Side-chain substitutions in a minibinder against a zinc ribbon domain-containing protein

A helical surface that mixes nonpolar, polar and charged side chains poses a problem of balance: a binder must cover enough of it to hold on, while paying for every polar group it removes from water. The target here, a zinc ribbon domain-containing protein from Gammaproteobacteria, presents such a surface to a 63-residue minibinder. All structures are computer models, and every effect on binding is predicted from their interfaces, not measured.

Target sequence: MERCPCCNARLRERIVCARCQADLSVLIHSAQAAEAWLSIAMDYLATGELEQSITALEFSLALNKTQLAFVFRDFMIEQQTQKILNLLAEKQVLAAKQILYAMRGLFAYSAGLQKLNTFNDYLLLNPQP

Starting binder sequence: MSDRDRDRRRARRRARRRVIRLLAPLIEFIERSGLSREERRAIVRSVRPRARRVLRDAAADDQ

This is the structural model for those sequences.
């Protein structure tokens, strides 16, 4: 943050604006906390903790909406969609459902995941030989 | 060096390797996204310091 959001004066590394005396500590801490939560979300995804990764991403976005966080969300959707398709190709319908359940918080952002979930539920109700 | 110190070093190496495996596919995803060239550059610029630090630390741990 290089300029005061209240008066547009240069901050010059201050957390209190020299012109309007606005205390920016909450905004600066929210942006720093959001970056930390996004890092945590990436770590969780890297270790396969999918639901925890999504929760950490949601915390990050609640604190500060960044384009990197949105791109990371879309990356998770694509990566997990491919895993679900691979599992379904191997007839692993229950394993695919476990991923779909963990991804449920992101269904609003992916028509593909919604369609896969509907198809997977159909397969669960109509077991194939 | 204590057993605890060796365990912490091994755990850090494993975590760094896992994060490196995530960063390469993420950067590739950013490159082929529907974003403009300037948007992609801005996102890569925000990720690059983390990627450089992780790669540097992983190379040191492999020795």
């Amino acid at each position: 943050m290089e300029r005061c959001p209240c008066c547009n004066a240069r901050l010059r590394e201050r957390i209190v604006c020299a012109r309007c005396q606005a205390d920016l500590s909450v905004l600066i801490h929210s942006a720093q906390a959001a970056e930390a939560w996004l890092s945590i979300a990436m770590d969780y995804l890297a270790t396969g903790e999918l639901e925890q990764s999504i929760t950490a991403l949601e915390f990050s976005l609640a604190l500060n909406k960044t384009q990197l966080a949105f791109v990371f969300r879309d990356f998770m959707i694509e990566q997990q969609t491919q895993k679900i398709l691979n599992l379904l190709a191997e007839k692993q319908v229950l394993a695919a459902k476990q991923i779909l359940y963990a991804m449920r918080g992101l269904f609003a952002y992916s028509a593909g995941l919604q369609k896969l979930n509907t198809f997977n539920d159909y397969l669960l109700l109509n077991p194939q030989p | 060096m204590s057993d605890r110190d060796r365990d912490r070093r091994r755990a850090r190496r494993r975590a760094r390797r896992r994060v490196i495996r995530l960063l390469a596919p993420l950067i590739e995803f950013i490159e082929r996204s529907g974003l403009s060239r300037e948007e992609r550059r801005a996102i890569v610029r925000s990720v690059r310091p983390r990627a450089r630090r992780v790669l540097r630390d992983a190379a040191a741990d492999d020795q």

Substitutions are always in the binder. Each design is made from, and compared with, the baseline, meaning the best design up to that point.

Design 1 makes the substitution F29Y in the binder's first helix, where the phenylalanine lies against target V71, D74, F75 and E78. Computed binding goes down, and the starting sequence remains the baseline. The variant has no reliable modelled placement, so the contacts cannot say whether the added hydroxyl is itself at fault.

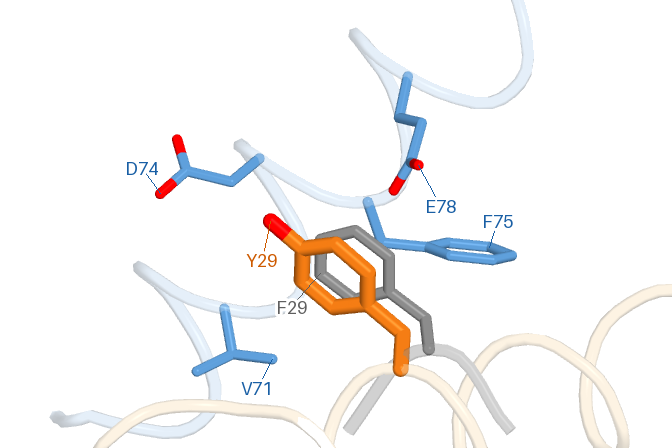
F29Y beside target V71, D74, F75 and E78, with the old side chain in gray, the new one in orange and target residues in blue. Only one of the repeated predictions is pictured each time, with dashes for its possible hydrogen bonds; the description keeps to bonds found in a majority of the models.

Design 2, L26Q+R50Q, replaces a first-helix leucine that touches target F75 and a second-helix arginine that hydrogen-bonds to target S39. The pair is predicted to weaken binding and is dropped. The binding mode becomes uncertain. A polar amide may be a poor neighbor for F75, but the two effects cannot be separated.

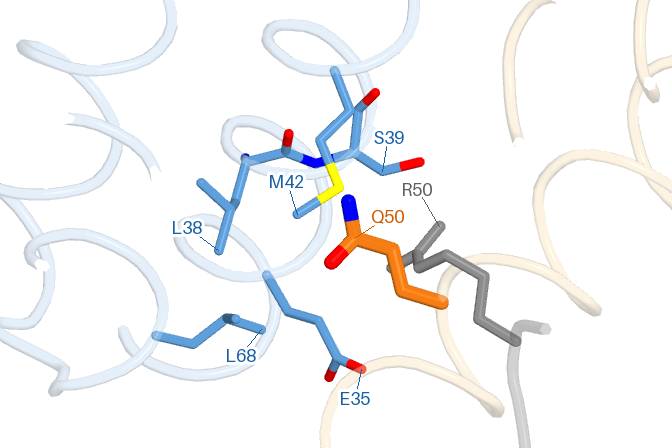
R50Q near target E35, L38, S39, M42 and L68, with the variant laid onto the earlier design's pose.

In design 3, L26A+I43L, the same leucine changes along with a second-helix isoleucine resting on target Q67. Computed binding falls sharply, leaving the baseline as it is. No dependable pose emerges, though lost nonpolar bulk at binder position 26 is a plausible cause.

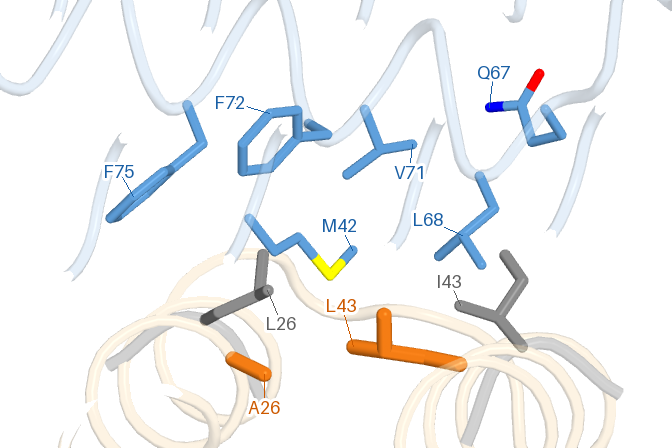
L26A and I43L with target M42, Q67, L68, V71, F72 and F75.

Design 4 carries R18L+I43V. Binder R18, in the first helix, meets target A46 and T47, and I43 meets target Q67. This combination is predicted to strengthen binding and becomes the baseline. L18 only grazes the target, whereas V43 touches target L68 and V71 as well as Q67, and binder L26 gains target F72. The helices may sit more snugly on this nonpolar patch, although neither substitution can be credited alone.

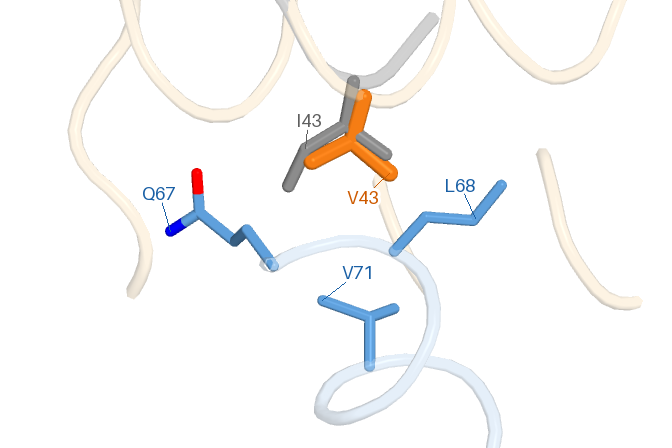
I43V with target Q67, L68 and V71.

Design 5 applies F29Y to the new baseline, in which F29 still contacts target V71, D74, F75 and E78. Computed binding is essentially unchanged, and phenylalanine stays. Tyrosine keeps the same neighbors, while binder L26 loses target F72. The ring appears to do the work, with no benefit from the hydroxyl.

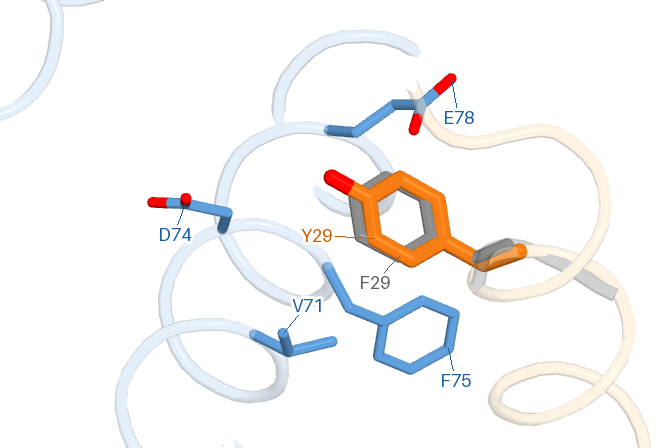
F29Y with target V71, D74, F75 and E78.

Design 6 is L22I+V47E. In the first helix, L22 nestles among target M42, L45, F72 and F75; in the second, V47 touches target L68. The changes are predicted to diminish binding and are not kept. I22 keeps M42 and L45 and adds target A46, but loses both aromatic rings. E47 still lies on L68. Either the altered branching or a carboxylate against a leucine could be responsible.

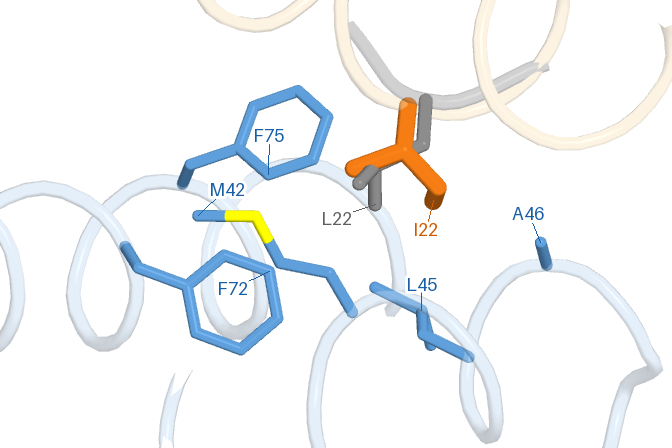
L22I with target M42, L45, A46, F72 and F75.

Design 7, L26F+V43L, alters the leucine on target F72 and F75 and the valine on target Q67, L68 and V71. Computed binding goes up, making this the baseline. F26 extends to target M42, L68 and V71 while retaining both phenylalanines. L43 keeps the valine's partners, and binder E39 gains a hydrogen bond to target Q67. The larger ring probably fills the hydrophobic patch better, though its effect is not isolated.

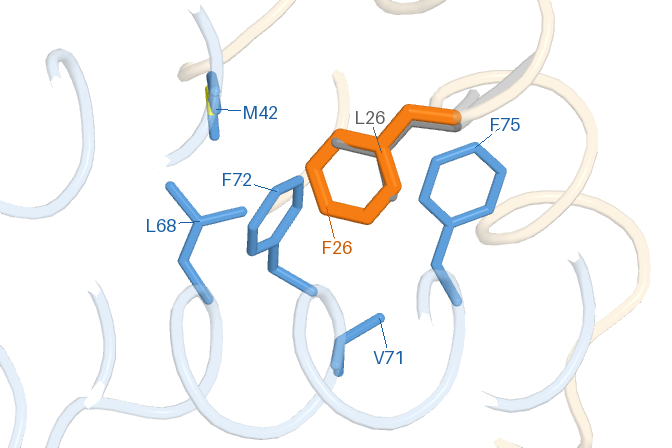
L26F with target M42, L68, V71, F72 and F75.

Design 8 introduces R50L, replacing the arginine that lies against and hydrogen-bonds to target S39. It is predicted to boost binding and takes over as the baseline. L50 contacts target E35, L38, S39, M42 and L68, while binder R53 settles on target A36 and S39, and binder V54 on S39. Because this substitution stands alone, it suggests that nonpolar packing here is worth more than the hydrogen bond given up.

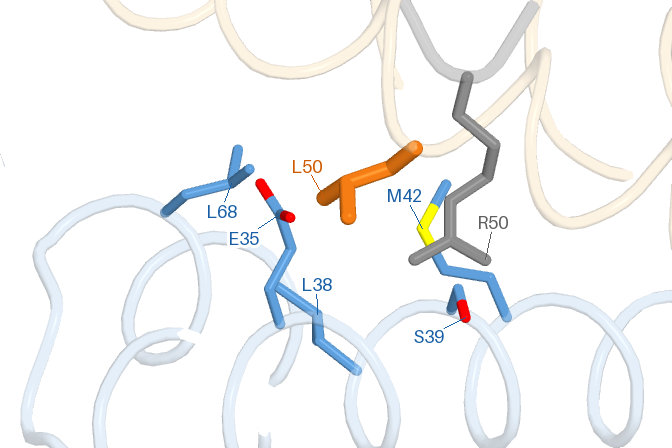
R50L with target E35, L38, S39, M42 and L68, the old binder laid onto the new pose.

Design 9, F29L+R53V, exchanges the ring on target V71, D74, F75 and E78, together with a second-helix arginine that forms a salt bridge with target E35 and touches A36 and S39. Binding is predicted to weaken greatly, so both original residues stay. The model cannot place this variant with confidence. Losing the flat ring, the charge pair or both could explain the result.

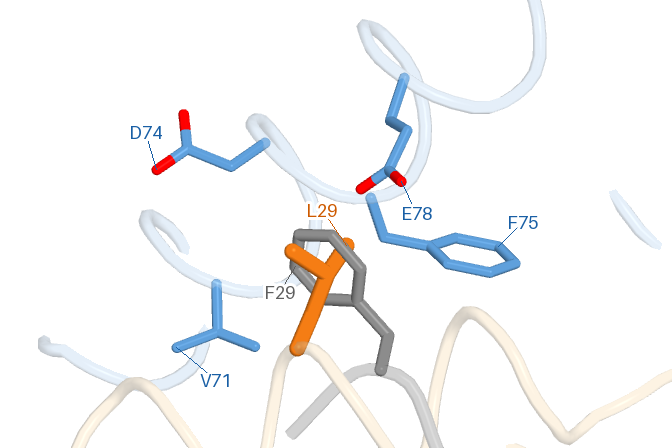
F29L with target V71, D74, F75 and E78.

Design 10 combines F29V+S46G, changing that same ring and a second-helix serine that just brushes target L68. Computed binding drops steeply, and the design is discarded. Its pose is unresolved. Valine is probably too short to cover the ring's footprint, and glycine may also loosen the helix.

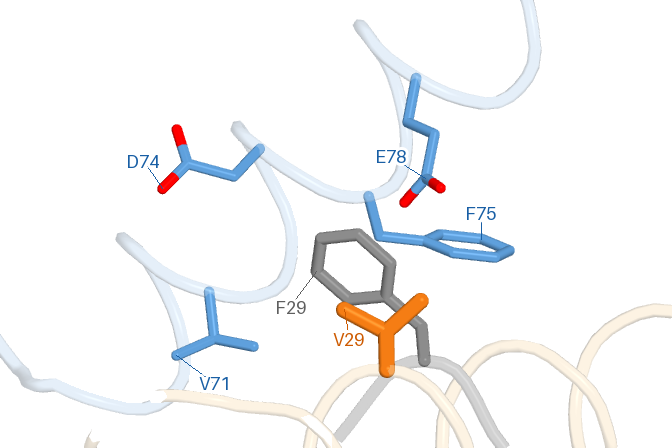
F29V with target V71, D74, F75 and E78.

Design 11, L18E+L35M, involves two marginal contacts: binder L18 with target A46, and the loop residue L35 with target Q67 and V71. Computed binding holds about level, and the baseline stands. E18 now rests on A46 and M35 on V71, while binder L22 trades target M42 and F72 for F75. These peripheral positions seem tolerant, although opposing effects could cancel.

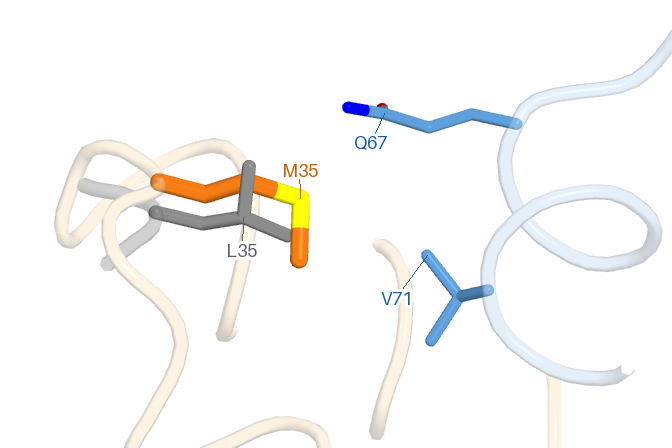
L35M with target Q67 and V71.

Design 12, F29G, strips away the side chain covering target V71, D74, F75 and E78. This is predicted to diminish binding severely and is rejected. Glycine makes no lasting contact, binder L22 loses target L45 and F72, and the hydrogen bond from binder E39 to target Q67 disappears. The ring likely steadies the wider interface, though glycine's low helix propensity may add to the damage.

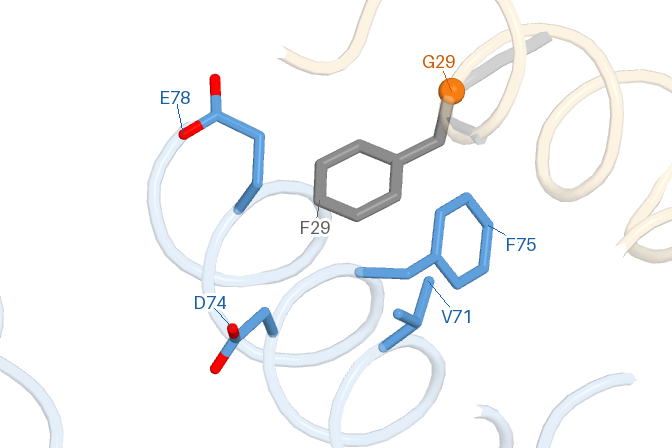
F29G with target V71, D74, F75 and E78.

Design 13 is F26V+R32N. Binder F26 lies among target L68, V71, F72 and F75, and R32, also in the first helix, forms a salt bridge with target E78. Computed binding goes far down, and neither substitution is retained. V26 reaches only F75, and N32 has no stable partner. Both an underfilled hydrophobic patch and a lost charge pair may contribute.

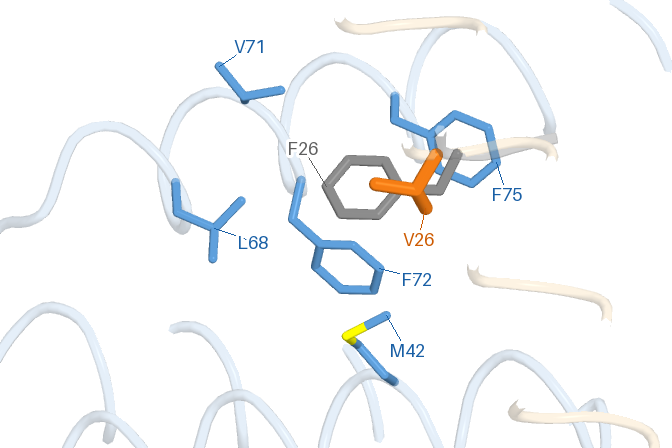
F26V with target M42, L68, V71, F72 and F75.

Design 14, F26Y+L50R, changes the same phenylalanine and the leucine that contacts target E35, L38, S39, M42 and L68. The pair is predicted to weaken binding substantially and is set aside. Y26 keeps the ring's contacts, adds target M42 and hydrogen-bonds to the backbone of target L68 and F72. R50 touches S39 and forms a salt bridge with target D43, but binder R53 and V54 lose their hold around S39. The new polar bonds apparently fail to repay the lost packing, consistent with design 8; burying the hydroxyl may also be costly.

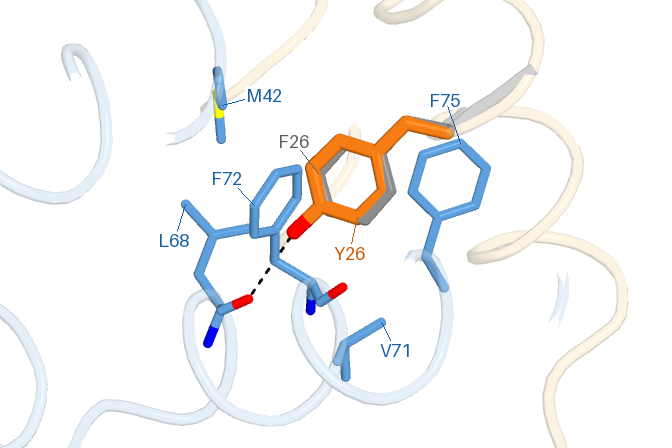
F26Y with target M42, L68, V71, F72 and F75.

Design 15 places F29Y in the current baseline, again at the ring contacting target V71, D74, F75 and E78. There is no appreciable change in computed binding, so F29 is retained. Tyrosine reproduces those contacts. Across the backgrounds tested, its hydroxyl seems at best neutral.

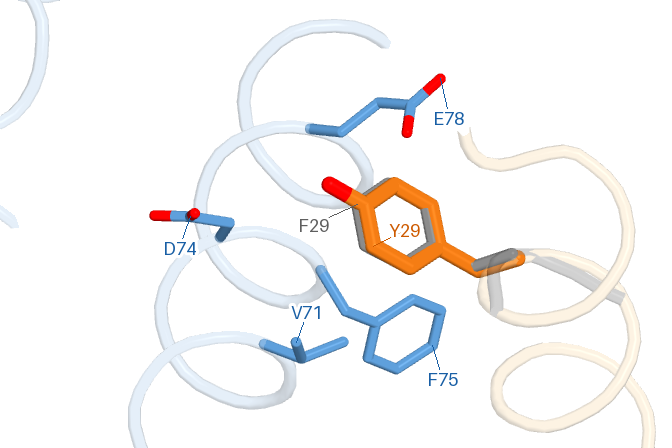
F29Y alongside target V71, D74, F75 and E78.

Design 16, F29Q+L50A, replaces that ring and the leucine beside target L38 and M42. A large fall in computed binding follows, and the baseline is unchanged. No trustworthy arrangement is found, plausibly because each helix gives up a major nonpolar contact.

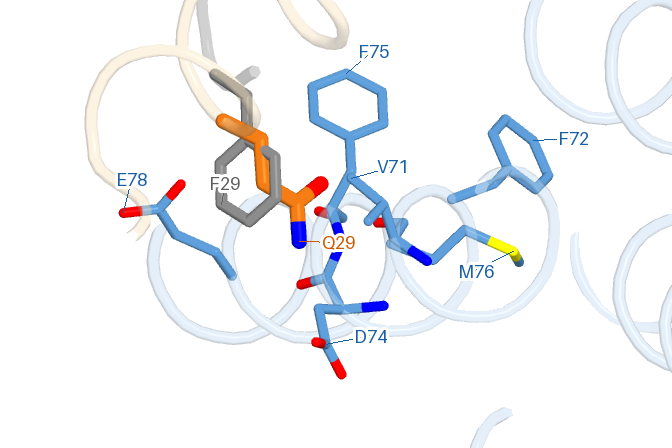
F29Q near target V71, F72, D74, F75, M76 and E78, with the variant laid onto the earlier design's pose.

Design 17 makes D7R+I30L in the first helix. Binder D7 has no persistent target contact, and I30 lightly touches target L68 and V71. The substitutions are predicted to strengthen binding and are adopted. R7 likewise has no steady partner, and L30 only skims V71. Elsewhere, binder L43 gains target V71 and binder V47 gains target M42 and L68, while the hydrogen bond to target Q67 is lost. The substituted residues' own contacts do not explain the gain; a small resettling of the helices might.

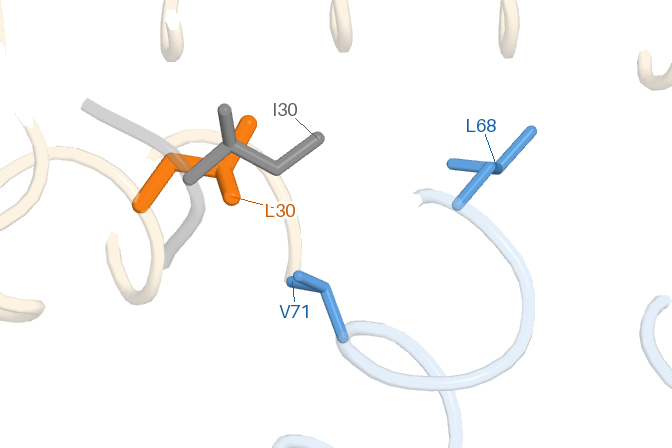
I30L with target L68 and V71.

Design 17 is the best overall. It differs from the start by D7R+R18L+L26F+I30L+I43L+R50L, has a confidently modelled interface and is predicted to bind far more strongly.

Final binder sequence: MSDRDRRRRRARRRARRLVIRLLAPFIEFLERSGLSREERRALVRSVRPLARRVLRDAAADDQ

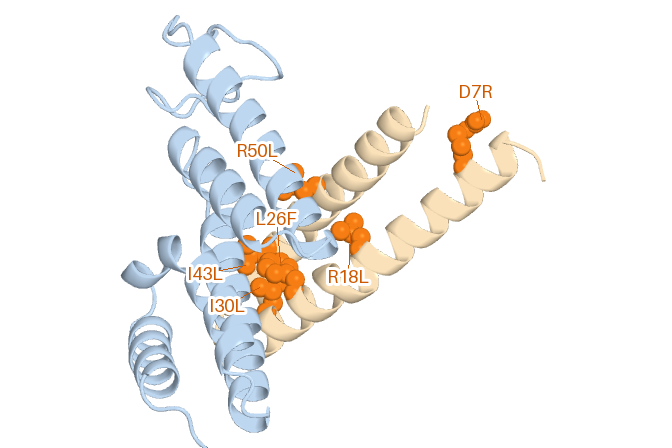
The final complex, with the target in pale blue, the binder in pale orange and side chains that differ from the start as orange spheres.

The predictions favor broad nonpolar coverage of target M42, L68, V71, F72 and F75. On the binder, this means phenylalanine at 26, an aromatic ring at 29, where tyrosine offers no advantage, and leucine at 50, beside target L38 and M42. Binder L22, L43 and V47 support these contacts. At the rim, binder R32 pairs with target E78 and R53 lies on target A36 and S39, though neither was tested alone. The predictions argue against small or nonaromatic residues at 29 and, from paired substitutions only, against small or polar residues at 26 and a charge at 47. They also disfavor trading the packing at 50 for an arginine's hydrogen bond or salt bridge.